# Nanobody mutations against a bacterial cystatin domain

The target is a bacterial cystatin domain-containing protein, possibly one domain of a longer chain. The site spans a helix, a neighbouring strand and the loops around them.

Target sequence: MSNNSIPGGWTAFNFDLTPEAKKVFTEAVNLVGVTYTPFAFATQVVAGTNYSFLAKAQTVVPNAQTRVVKLHIYQPPQGQPHITQIIDIQP

Starting nanobody: QLQLVESGGGLVQAGGSMRLSCAASGFTDDDPMGWHRQAPGKQRELVAKILDDFIKYDDSVKGRFTISRDNTKNTVYLQMNSLKVEDTAVYYCAAIIFSPGDSKEYWGQGTQVTVSS

The two are predicted to dock like this:
Amino acid sequence: MSNNSIPGGWTAFNFDLTPEAKKVFTEAVNLVGVTYTPFAFATQVVAGTNYSFLAKAQTVVPNAQTRVVKLHIYQPPQGQPHITQIIDIQP
Amino acid sequence: QLQLVESGGGLVQAGGSMRLSCAASGFTDDDPMGWHRQAPGKQRELVAKILDDFIKYDDSVKGRFTISRDNTKNTVYLQMNSLKVEDTAVYYCAAIIFSPGDSKEYWGQGTQVTVSS
Repeated sequence: MSNNSIPGGWTAFNFDLTPEAKKVFTEAVNLVGVTYTPFAFATQVVAGTNYSFLAKAQTVVPNAQTRVVKLHIYQPPQGQPHITQIIDIQP
Repeated sequence: QLQLVESGGGLVQAGGSMRLSCAASGFTDDDPMGWHRQAPGKQRELVAKILDDFIKYDDSVKGRFTISRDNTKNTVYLQMNSLKVEDTAVYYCAAIIFSPGDSKEYWGQGTQVTVSS
């Protein structure tokens, strides 16, 4: 059941990344020194689309500890998506 | 078994061309793939990435490098033209598998590209 009919509301987290979510993440995430691997996402309809990704984050060094972050990415109606916020999720 | 193996690196004169290949055993069209490079004393940086019809290049290589993917051969290519000395680096193939609850990033061993003046 789609939550896209509720303007401004967030969908529930989906643990199966859609082709569109994979593309948005792949386009927007290009950070040096940390690897992000997403495992869930949610969307919010705005003028464009806000994405909230839950991801594992690992600094690119040997034996780095894995962290969990939330990445917010905005996809405008036209143009490239970009990261708007990265939030470390603490236990 | 999932494996990424780079080939095609070597020594080339500035202004020259070179093509890198990445054999990507066990990966599918749904798996984003790309090329990264690491020059001596620098951090690893993205060069190019590809997923389906999406392609992105680092600004420093745009117009000179072309990434392509041949799904029938499970191979990703990087065509490098108009090479500059600053392109000297170890080039790594990388891929991401998106899985429910456990996405993973995979890397090849790297291939050295040296551009001489």

Every structure and binding outcome here comes from prediction, not measurement. Residues are numbered sequentially along each chain, not by an antibody scheme. Each mutant is built from and compared with the current lead, initially the starting nanobody.

## P32E/F54V

What follows from glutamate in CDR1 and a smaller hydrophobic residue in CDR2?

Result: P32E/F54V ranks far higher and becomes the current lead. Glu32 keeps proline's contact with target Thr26 and adds a hydrogen bond. Val54 lies against target Lys23 and Glu27, where phenylalanine met Thr26 and Glu27. The framework also gains contacts with target Gly33. Neither mutation can be credited alone.

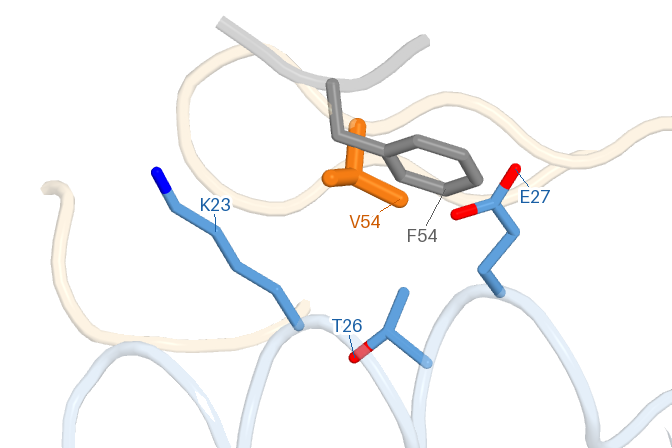
F54V, with the old side chain gray, the new one orange and target Lys23, Thr26 and Glu27 blue. Each close-up shows one of several predicted models, with close polar atoms joined by dashes; the text goes by what most predictions agree on, which may be fewer bonds.

## K49I

How does isoleucine compare with this CDR2 lysine?

Result: K49I greatly underperforms in silico. Lys49 hydrogen-bonds to the target backbone at Thr26 and Val29, whereas isoleucine only grazes Thr26, and framework contacts with target Gly33 disappear. The end of the helix probably needs a donor for its carbonyls.

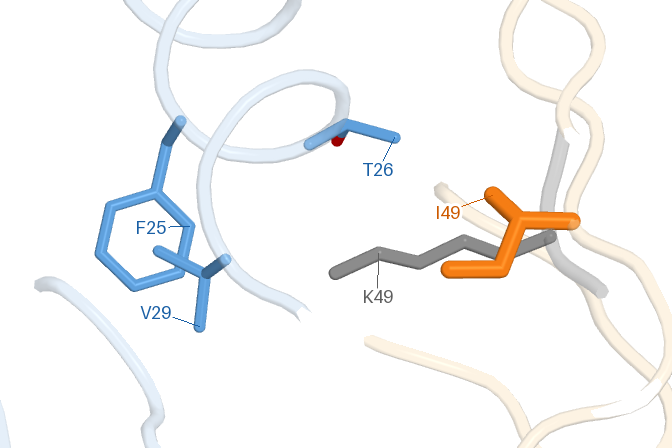
K49I beside target Phe25, Thr26 and Val29.

## S103T/E105Y

What do threonine and tyrosine do in CDR3?

Result: S103T/E105Y is predicted to stabilize the complex and is carried forward. Thr103 keeps serine's hydrogen bond to the backbone of target Pro38 and adds packing against Thr37, though a backbone bond to target Lys56 goes. Tyr105 rests on target Thr35, to which glutamate hydrogen-bonded, and binder Trp107 reaches target Val60. Added packing or the removed charge could be responsible.

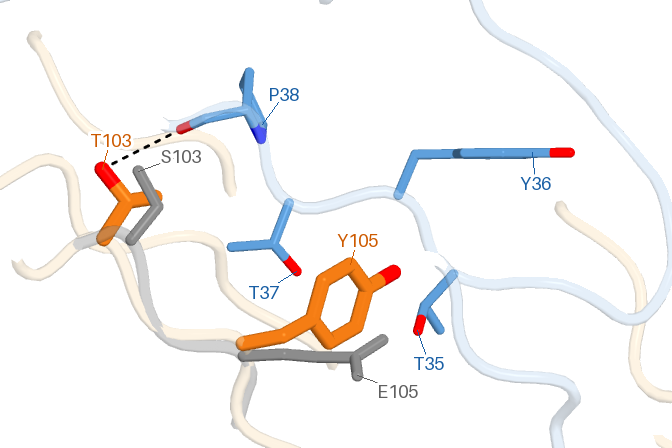
S103T/E105Y with target Thr35, Tyr36, Thr37 and Pro38.

## D53T/D58Y

What happens when two CDR2 aspartates become neutral?

Result: D53T/D58Y ranks lower. Thr53 cannot keep aspartate's salt bridge to target Lys23, and Tyr58 gives up a faint contact with target Asn30. The missing bridge is the likelier cause, although it is not isolated.

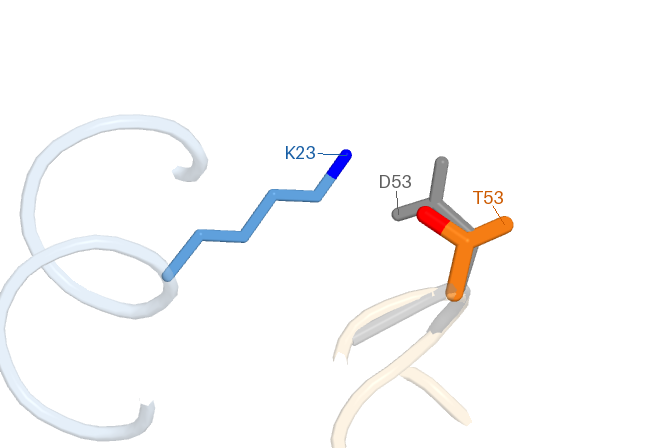
D53T next to target Lys23.

## I96L

Does side-chain branching matter at this CDR3 position?

Result: I96L ranks about level and is not kept. Isoleucine brushes target Tyr36, while leucine nestles against Phe25, Thr37 and Pro38. The contacts do not explain why this extra packing brings no gain.

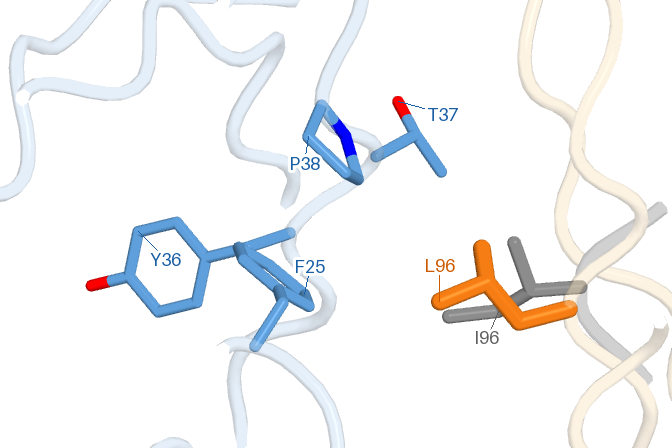
I96L among target Phe25, Tyr36, Thr37 and Pro38.

## P100G/Y105E

How does CDR3 respond to glycine and the return of glutamate?

Result: P100G/Y105E is predicted to destabilize the complex severely. Proline's packing on target Asp16 and tyrosine's on target Thr35 fade to glancing contacts, and framework contacts with target Val32 and Val60 vanish. A floppier loop and the restored negative charge may both contribute.

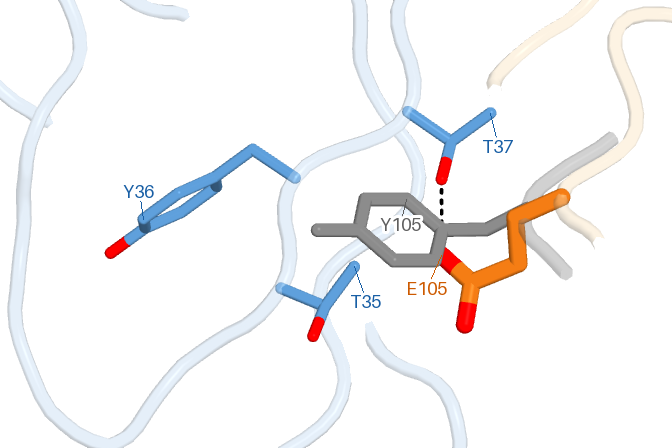
Y105E facing target Thr35, Tyr36 and Thr37.

## D53E

What does a longer acidic side chain change in CDR2?

Result: D53E leaves predicted binding essentially unchanged, so Asp53 stays. Glutamate preserves the salt bridge with target Lys23 and also leans against it, suggesting that charge matters more than length.

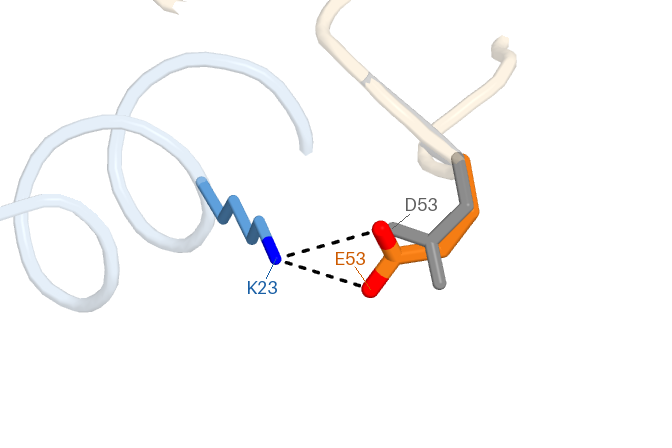
D53E with target Lys23.

## L51Q/T103K

How do glutamine in CDR2 and lysine in CDR3 fare?

Result: L51Q/T103K ranks far lower. In the current lead, Leu51 covers target Lys22 and Thr26, and Thr103 engages target Thr37 and Pro38. The mutant cannot be placed reliably, so its contacts are unknown. Lost hydrophobic packing or lysine's bulk and charge are plausible causes.

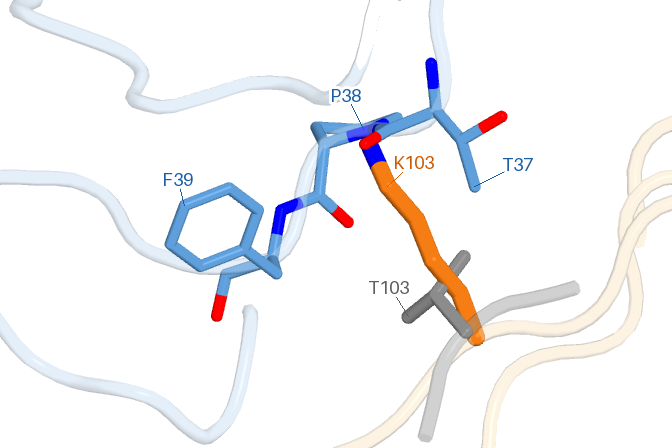
T103K overlaid on the current lead's pose, with target Thr37, Pro38 and Phe39.

## E32D/T103D

What is the effect of aspartate in both CDR1 and CDR3?

Result: E32D/T103D underperforms in silico. Asp32 retains glutamate's interactions with target Thr26. Asp103 touches target Pro38 and makes a backbone bond to target Lys56, but loses threonine's Thr37 packing and Pro38 hydrogen bond. This tentatively implicates position 103.

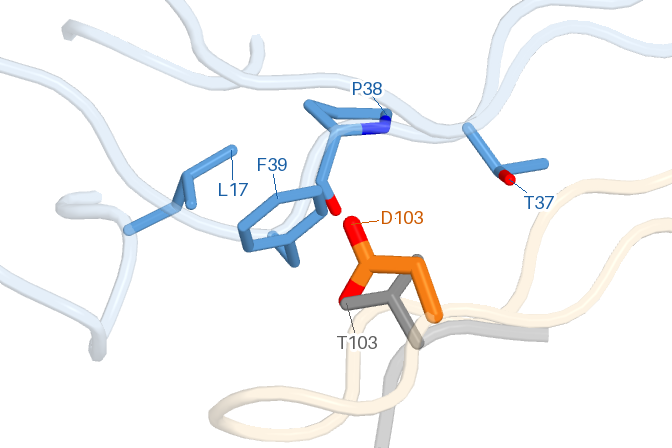
T103D near target Leu17, Thr37, Pro38 and Phe39.

## T103A

What happens without the hydroxyl at binder position 103?

Result: T103A roughly ties with the current lead and is not adopted. Alanine loses the hydrogen bond to target Pro38 but sits against Thr37 and Pro38, while binder Asp102 gains a salt bridge to target Lys56. The hydroxyl appears dispensable, perhaps because other contacts compensate.

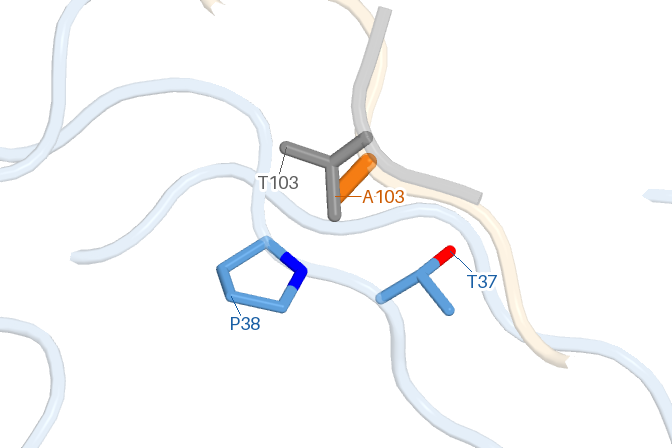
T103A beside target Thr37 and Pro38.

## D53Y/V54H

How do two aromatic residues in CDR2 suit the helix?

Result: D53Y/V54H is predicted to destabilize the complex. His54 keeps valine's packing and adds a hydrogen bond to target Glu27. However, Tyr53 makes no lasting contact, and the salt bridges from binder positions 52 and 53 to target Lys23 both go, probably outweighing that gain.

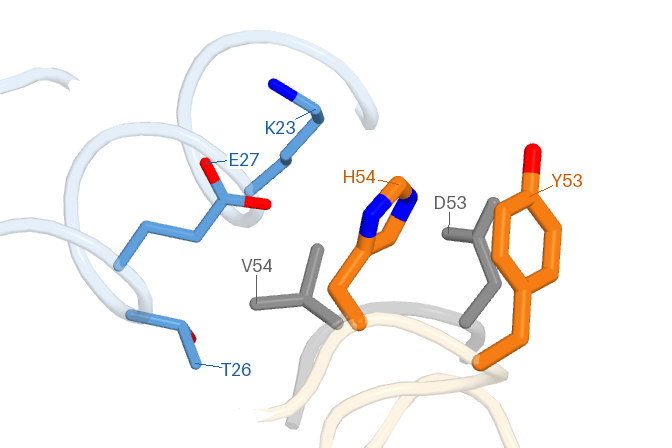
D53Y/V54H with target Lys23, Thr26 and Glu27.

## D52K/V54I

What comes of a charge reversal and a slightly larger residue in CDR2?

Result: D52K/V54I ranks lower. Ile54 meets target Lys23 and Glu27 as valine does. Lys52 loses aspartate's salt bridge to target Lys23, and binder Asp53 loses its own too. Repulsion between the lysines is a reasonable inference.

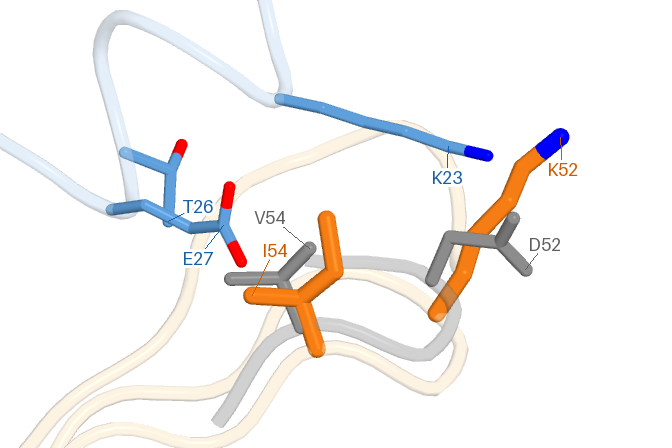
D52K/V54I alongside target Lys23, Thr26 and Glu27.

## P100N

How does asparagine compare with the CDR3 proline?

Result: P100N makes no appreciable difference in silico, and Pro100 remains. Both residues rest against target Asp16, so the ring itself seems unnecessary.

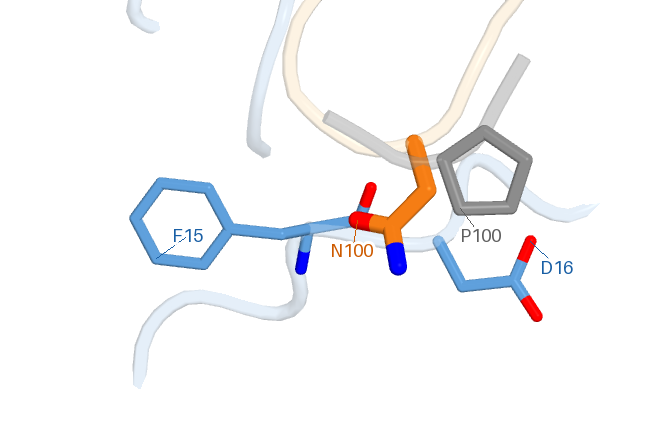
P100N near target Phe15 and Asp16.

## Y105S

What if a small polar residue replaces this CDR3 tyrosine?

Result: Y105S outperforms the current lead in silico and takes its place. Tyrosine's packing on target Thr35 gives way to serine's packing and hydrogen bond with Thr37. Binder Ile96 gains contact with target Pro38, while binder Trp107 leaves target Val60. A short hydroxyl side chain apparently fits this strand better.

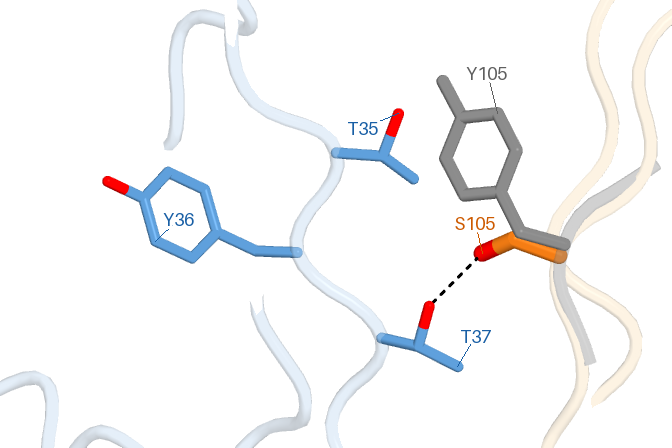
Y105S facing target Thr35, Tyr36 and Thr37.

## D30N/D53G

What follows from removing one charge each from CDR1 and CDR2?

Result: D30N/D53G ranks lower. Binder residue 30 only skims target Lys22 either way, but Gly53 forfeits the salt bridge to target Lys23, again the likelier explanation.

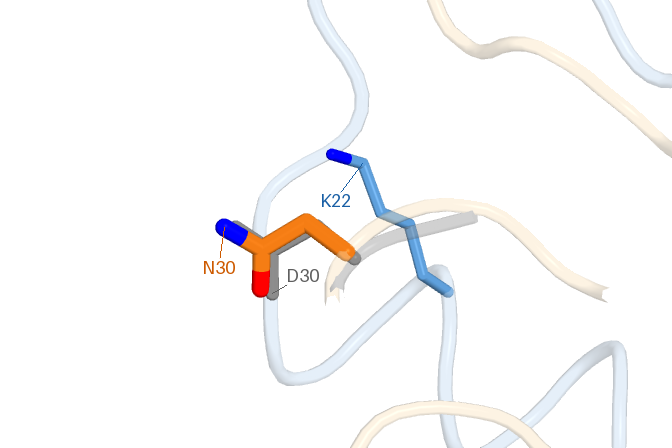
D30N next to target Lys22.

## S105D

How does aspartate compare with serine in CDR3?

Result: S105D is predicted to destabilize the complex greatly. The hydrogen bond to target Thr37 disappears, leaving marginal contact with Thr35 and Thr37, and binder Ile96 loses target Pro38. Together with the glutamate variants, this suggests that negative charge is poorly tolerated here.

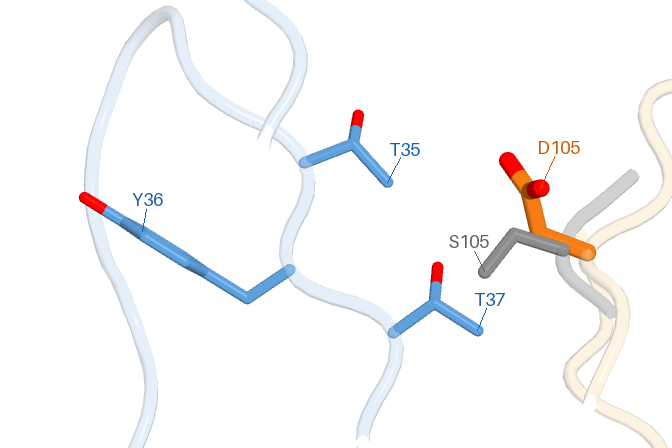
S105D with target Thr35, Tyr36 and Thr37.

## The final design: P32E/F54V/S103T/E105S

The best design overall is the Y105S mutant, which ranks far higher than the start and has a confidently predicted interface.

Final sequence: QLQLVESGGGLVQAGGSMRLSCAASGFTDDDEMGWHRQAPGKQRELVAKILDDVIKYDDSVKGRFTISRDNTKNTVYLQMNSLKVEDTAVYYCAAIIFSPGDTKSYWGQGTQVTVSS

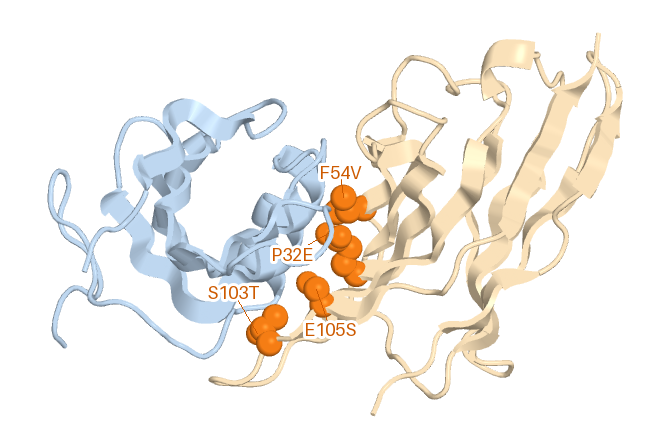
The final complex, with the target pale blue, the binder pale orange and side chains that differ from the start as orange spheres.

## What this target wants

Along the helix, the predictions favor binder Lys49 donating hydrogen bonds to the target backbone, and acidic residues at 52 and 53 pairing with target Lys23. Binder Glu32 and Val54 are favored as a pair, with Leu51 providing nearby packing.

Along the strand, they favor small, neutral binder residues: threonine or alanine at 103, and serine at 105 to bond with target Thr37. Proline or asparagine serves at 100, and isoleucine or leucine at 96.

The clearest things to avoid are isoleucine at 49 and an acid at 105. Paired mutations also argue against removing the acids at 52 and 53 or placing a charge at 103.